# Reading a minibinder's interface, one side chain at a time

Our target is a PIN domain-containing protein from the Bacteroidota/Chlorobiota group.

Target sequence: MKHSVLLDTSFFIRLLNDEDPLHKNAKGYFRYFLENEIALKVSTITIAEYCVIGDLDDLPLKYIQILPFNLNQALRTGEFAKIIFKENKVAKEKLSPRAIIPNDSKLFSQADLDKSITHFVTSDVRSKNTLNALRKGIQPKFEIMDISIPYDEVFGVLALD

Starting minibinder: GYEDMTPEQLERRKAEAAAMILAIQHKLEAAVARIDELRRQIEEEEAKGTAQGKINVKALKAQPHETLVYLVGLNMEQNVHVDHDVMAMLQ

Structure prediction before any mutation:
């Protein structure tokens, strides 16, 4: 089965801004994935998030498979959110009826339910914290790939400038 | 609010949210399939290497943007129902 990664908004922010401190890292990961035939996936949720701050036409969607959000993922998101909220609310009040589920719960459900996704690719430390909270109740099948660590250190290769 | 509902009212709201999520899912899937088909057509026309192929590519490349805008709107609409579905499950 072909391996794939799910790219989040923070990855695209870094990739698409050449002044970003992690731009070189994001480019390295992007090139490495393409050269090693690792499939790239992006959620419709991530596309919508990027559109708040960026130009939709900047996204390199030619190289990336778009994942629509579906009902099974919504139900899985409910399971994940329940665990995450419980771990963050040990002494807290009942949720408001209109509480918004964090996008990480939705994205994690997509990553967990997709047969080929092995890593959630991000530079956001909050995503790591959210996954740690989730892991106290369930072990999803994917790992986080933190792009603040250069790709050549992660994959044990020499960096190509 | 959800906290004021009978069990029967809550089950109905869950079913309604699920139905809405599923209906929007089908539209999202169609939009993604449309984008995938447009990409395939663009690649096919580019491979021809002809003047007509270049004209066809130019016409085709305007359409993915419109489909992506539609997809973004669908995603935002669907997210409203995901929040409600979670609240129903938390009871």
């Amino acid at each position: 089965m072909k391996h794939s990664v799910l790219l989040d908004t923070s990855f695209f922010i870094r990739l698409l801004n050449d002044e970003d401190p992690l731009h070189k890292n994001a480019k390295g990961y992007f090139r490495y994935f393409l050269e090693n035939e690792i499939a790239l996936k992006v959620s419709t949720i991530t596309i919508a998030e990027y559109c708040v701050i960026g130009d939709l036409d900047d996204l390199p969607l030619k190289y990336i498979q778009i994942l629509p959000f579906n009902l099974n993922q919504a139900l899985r998101t409910g399971e994940f959110a329940k665990i995450i909220f419980k771990e963050n609310k040990v002494a807290k009040e009942k949720l408001s009826p209109r509480a918004i589920i964090p996008n990480d719960s939705k994205l994690f459900s997509q990553a967990d339910l997709d047969k080929s996704i092995t890593h959630f690719v991000t530079s956001d430390v909050r995503s790591k914290n959210t996954l740690n909270a989730l892991r106290k109740g369930i072990q999803p099948k994917f790992e986080i790939m933190d792009i603040s660590i250069p790709y050549d250190e992660v994959f044990g290769v020499l960096a190509l400038d | 609010g959800y906290e004021d509902m009978t069990p029967e009212q809550l089950e109905r709201r869950k079913a309604e949210a699920a139905a809405m999520i599923l209906a929007i899912q089908h539209k999202l899937e169609a939009a993604v399939a449309r984008i995938d088909e447009l990409r395939r057509q663009i690649e096919e026309e580019e491979a021809k290497g002809t003047a007509q192929g270049k004209i066809n590519v130019k016409a085709l490349k305007a359409q993915p943007h419109e489909t992506l805008v539609y997809l973004v709107g669908l995603n935002m609409e669907q997210n409203v129902h995901v929040d409600h579905d979670v609240m129903a499950m938390l009871q």

Every structure and binding effect we discuss is a model's prediction, not an experimental finding.

## 1. Val32 to Met

We compare each variant with its parent, the best design so far. In the binder's first helix, Val32 rests against the target's Ile66 and Pro68. In summary, methionine here is a large predicted setback. No reliable bound arrangement emerges; perhaps the long, unbranched chain fits this spot poorly.

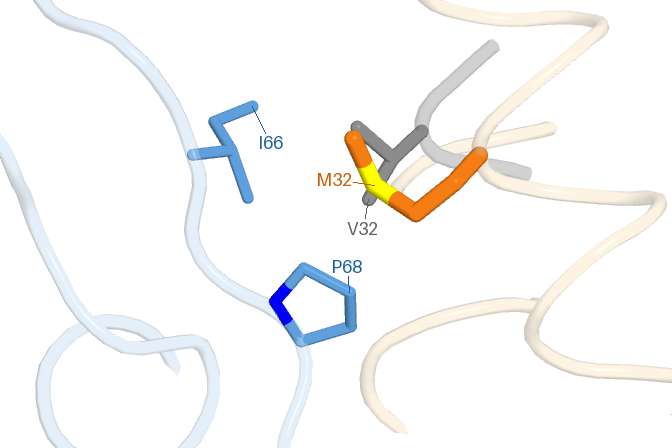
Val32 to Met beside target Ile66 and Pro68, with the old side chain gray, the new one orange and target residues blue. Each close-up shows one of several predicted models, with close polar atoms joined by dashes; the discussion ignores those that don't recur across predictions.

## 2. Leu22 to His

Leu22, in the same helix, has no consistent target contact. Note that with histidine, predicted binding drops sharply. The binder can no longer be placed with confidence, and the contacts don't explain why.

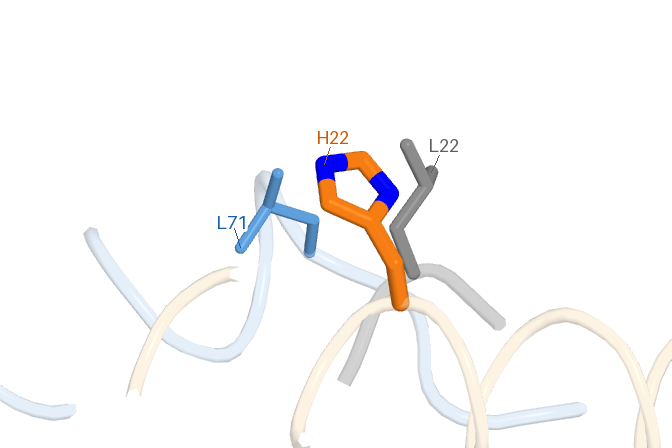
Leu22 to His, overlaid on the parent's pose, near target Leu71.

## 3. Asn79 to Trp

Over in the binder's second helix, Asn79 just grazes target Lys106. The tryptophan variant is expected to associate far less readily than the parent. It finds no convincing docked position, possibly because such a large ring needs more room than there is.

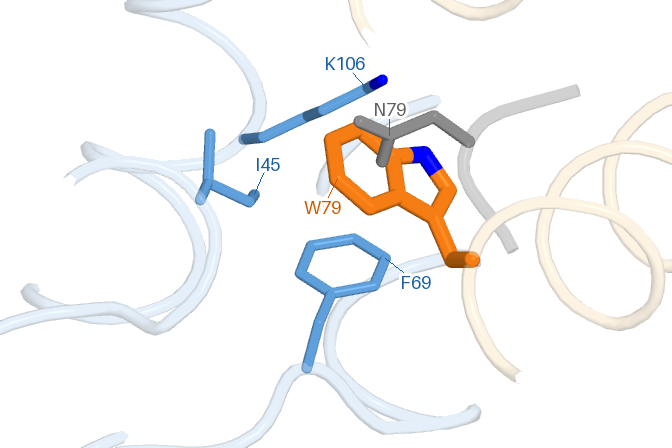
Asn79 to Trp with target Ile45, Phe69 and Lys106.

## 4. Val86 to Met

Farther along that helix, Val86 leans on target Ile101. Methionine amounts to a neutral change in the prediction. It touches target Ala81 and Pro102 instead, apparently an even trade of hydrophobic packing. Our parent is still the starting design.

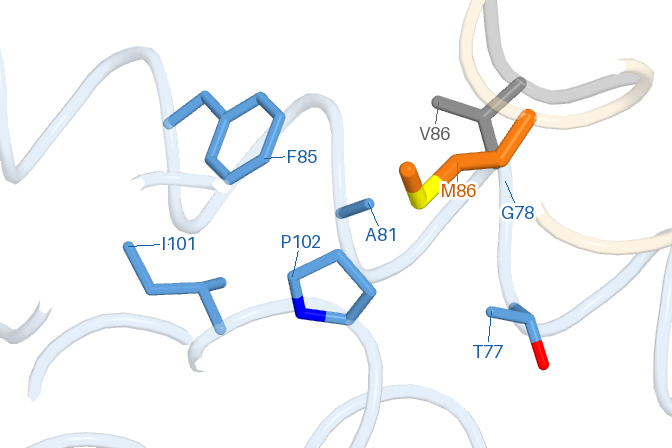
Val86 to Met among target residues including Ala81, Ile101 and Pro102.

## 5. Ile21 to Asp

Back in the first helix, Ile21 nestles against target Leu71 and Ala74. With aspartate, computed binding falls steeply. We get no dependable complex, and the likely reason is that a carboxylate must shed water to sit against nonpolar side chains that offer nothing in return.

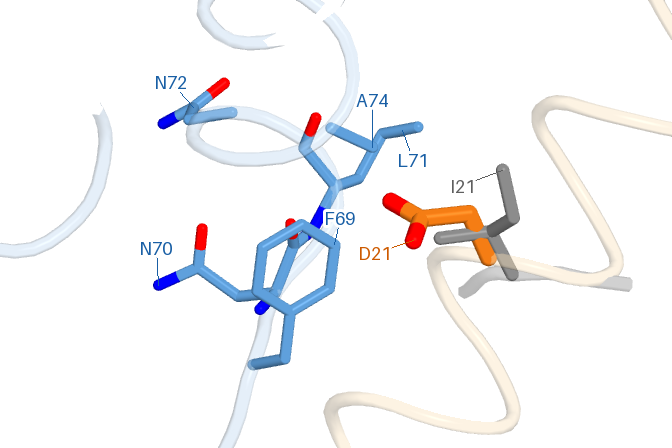
Ile21 to Asp, overlaid on the parent's pose, near target Phe69, Leu71 and Ala74.

## 6. Asn75 to Gln

Asn75, in the second helix, lies against target Ile45 and Ala48. The glutamine variant is predicted to associate more readily, and it becomes our parent. Gln75 keeps those partners while also packing against target Thr44 and hydrogen bonding to it; the extra methylene probably brings the amide within reach. Elsewhere, binder Val72 picks up target Ile47 and Leu56, and binder Leu90 meets target Phe85.

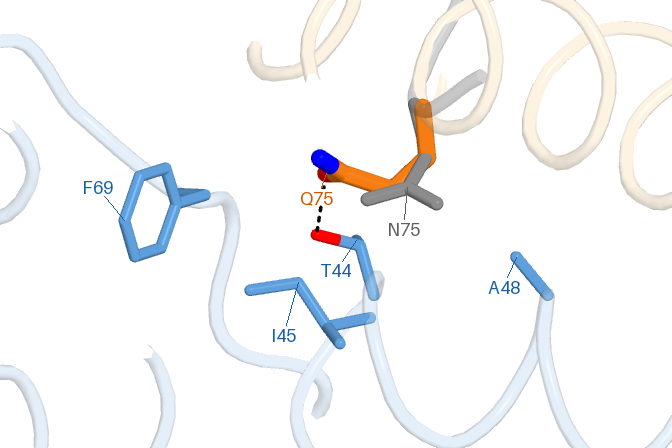
Asn75 to Gln with target Thr44, Ile45, Ala48 and Phe69.

## 7. Val32 to Leu

Let's return to Val32 and its target partners, Ile66 and Pro68. The computed verdict on leucine is neutral, so valine stays. Leu32 holds the same partners, while contacts elsewhere come and go: binder Met76 gains target Ala48, for example, and binder Leu28 loses target Thr44. Branched side chains may suit this site better than methionine, though methionine was tried in a different parent.

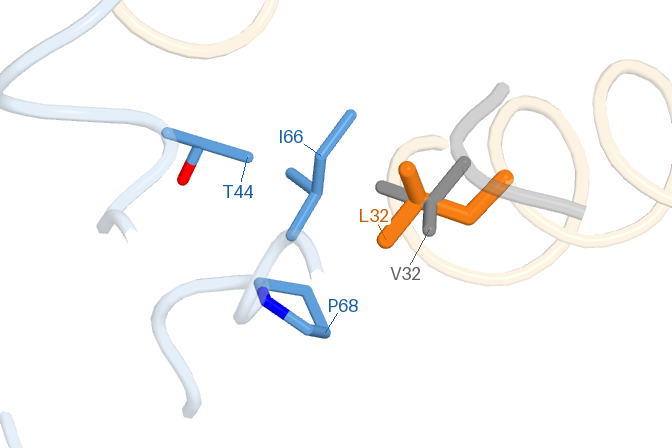
Val32 to Leu beside target Thr44, Ile66 and Pro68.

## 8. Gln25 to Val

In the first helix, Gln25 touches target Asn70 and hydrogen bonds to the backbone of target Leu71. With valine, predicted binding goes a long way down. Val25 makes no lasting contact, and binder Val32, Val82 and Leu90 lose some packing too. Valine's short side chain cannot hydrogen bond, so we may have removed an anchor that aligns the wider interface.

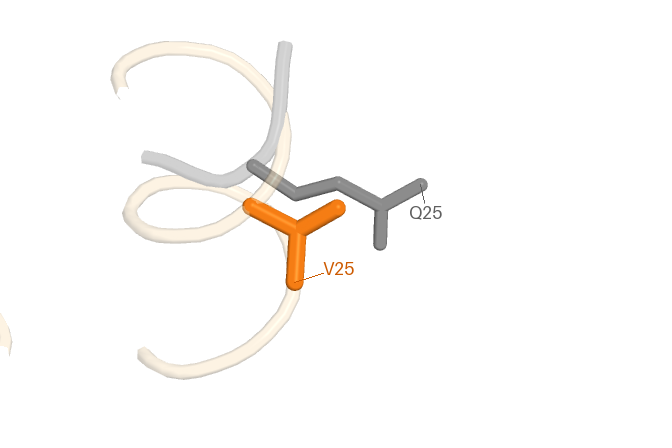
Gln25 to Val, with the parent overlaid on the variant's pose.

## 9. Asp85 to Leu

Asp85, late in the second helix, only brushes target Leu75. In the model, the leucine variant associates more readily than the parent, and we carry it forward along with Gln75. Leu85 settles against target Ala74, plausibly because this nonpolar patch prefers a hydrocarbon to a charge. Binder Tyr2 also gains target Ser96 and Pro97, and binder Ala18 picks up target Leu71.

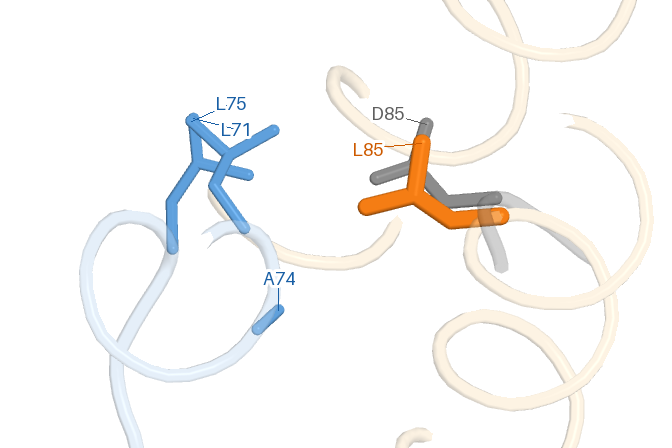
Asp85 to Leu with target Leu71, Ala74 and Leu75.

## 10. Leu85 to Phe

What if that leucine, resting on target Ala74, becomes phenylalanine? In short, the predicted effect is neutral, and we keep leucine. The ring covers target Ala74 and Leu75, but among other shifts, binder Val82 loses its own contact with Ala74. Being hydrophobic seems to matter more here than being large.

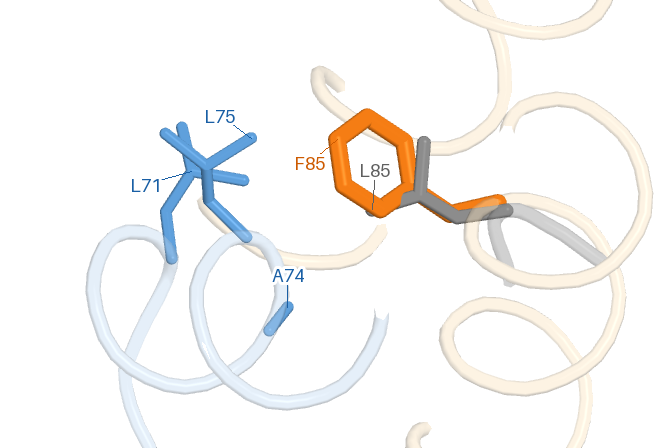
Leu85 to Phe with target Leu71, Ala74 and Leu75.

## 11. Met87 to Gly

Nearby, binder Met87 lies across target Leu95, Ala99 and Ile101. Note that with glycine, modelled binding stays put. Gly87 maintains none of that packing, so the contacts don't account for the result. A side chain can evidently touch the target and still be dispensable. The parent keeps methionine.

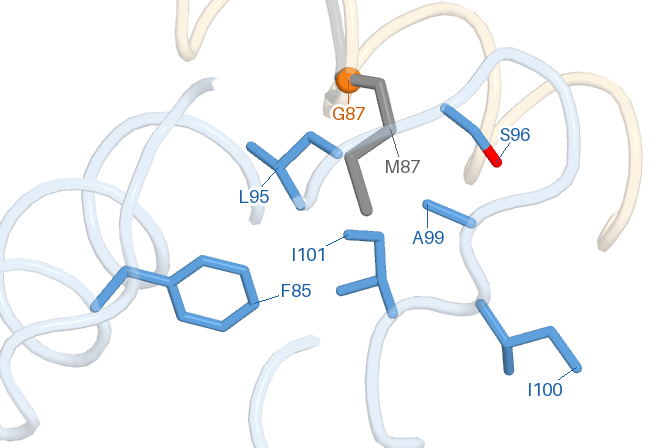
Met87 to Gly near target residues including Leu95, Ala99 and Ile101.

## 12. Met89 to Gln

Near the end of the second helix, Met89 sits against target Gly78. The glutamine variant is expected to associate about as readily as the parent, which we retain. Gln89 merely skims target Leu75 and Gly78, while binder Leu90 loses target Ala81 and binder Gln91 loses its backbone hydrogen bond to target Lys92. These contacts at the binder's tip may contribute little.

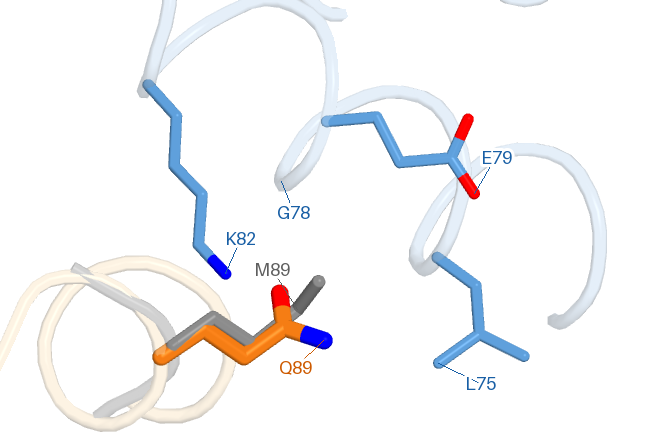
Met89 to Gln with target Leu75, Gly78, Glu79 and Lys82.

## 13. Leu28 to Phe

Leu28, in the first helix, presses on target Thr44. Our summary for phenylalanine is a predicted setback. The ring keeps Thr44 and adds target Pro68, but binder Glu29 loses that proline, binder Leu68 loses target Ile47, and binder Gln91 switches hydrogen-bond partners. The added bulk probably disturbs the surrounding fit.

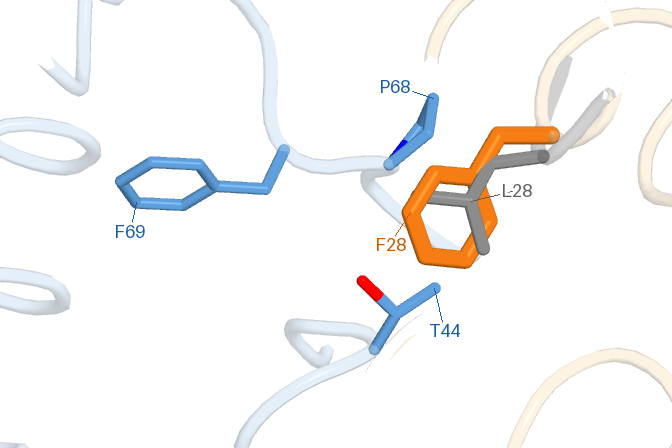
Leu28 to Phe beside target Thr44, Pro68 and Phe69.

## 14. Ala18 to Lys

Earlier in that helix, Ala18 touches target Leu71. With lysine, computed binding holds about steady, so alanine stays. Lys18 contacts the same leucine, perhaps using its hydrocarbon stem while leaving its charge in water.

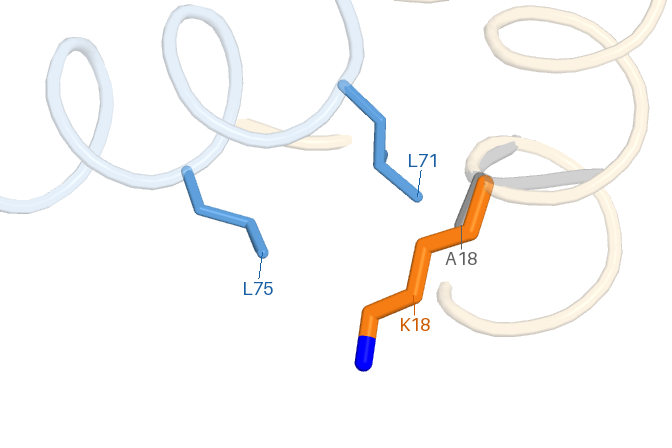
Ala18 to Lys near target Leu71 and Leu75.

## 15. Tyr70 to Arg

Tyr70, in the binder's second helix, has no regular partner on the target. The arginine variant is predicted to associate about as readily as the parent, and is not carried forward. Arg70 finds no partner either, which suggests this position lies outside the interface.

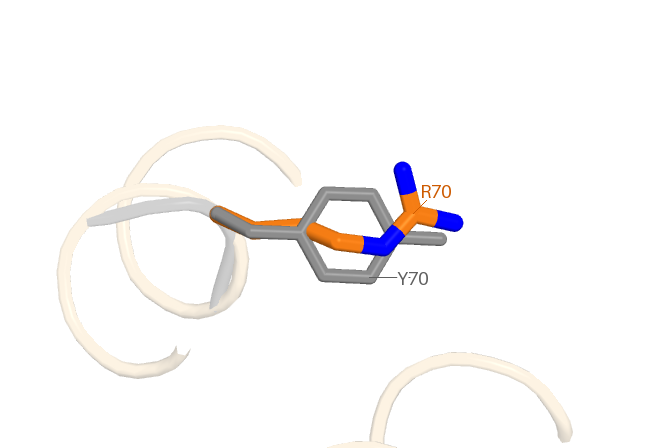
Tyr70 to Arg, with no target residue close enough to show.

## What this target wants

Our best design combines Asn75 to Gln with Asp85 to Leu. It ranks far above the start in predicted binding, with a confidently modelled interface.

Final sequence: GYEDMTPEQLERRKAEAAAMILAIQHKLEAAVARIDELRRQIEEEEAKGTAQGKINVKALKAQPHETLVYLVGLQMEQNVHVDHLVMAMLQ

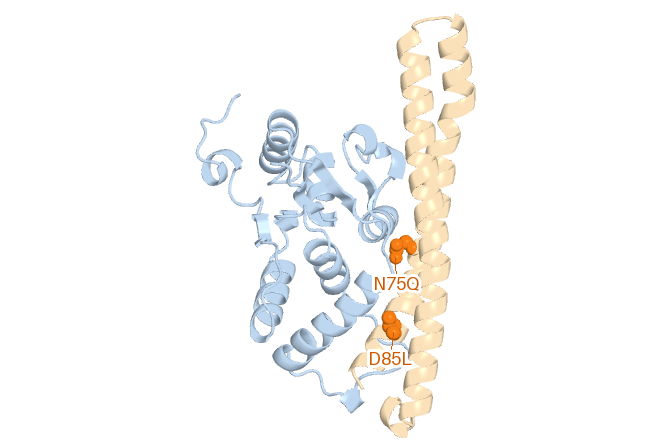
The final complex, target pale blue and binder pale orange, with the changed side chains, Gln75 and Leu85, as orange spheres.

So what should you take away? The predictions favor polar side chains that can reach a hydrogen-bond partner: binder Gln25 to the backbone of target Leu71, and binder Gln75 to target Thr44. Binder Gln78 and Asp83 also bond to the target's backbone, though no variant tests them.

Around these, the predictions favor moderately sized hydrophobic side chains. Binder Ile21 and Leu85 cover the patch around target Ala74, with phenylalanine doing about as well at 85. Binder Leu28 suits target Thr44, and valine or leucine at binder position 32 suits target Ile66 and Pro68. Binder positions 18, 70, 86, 87 and 89 tolerate the change tried at each.

The predictions argue against aspartate at binder position 21 or 85, valine at 25, phenylalanine at 28, methionine at 32 and tryptophan at 79. They also disfavor histidine at 22, a reminder that a residue without a steady target contact is not necessarily free to change.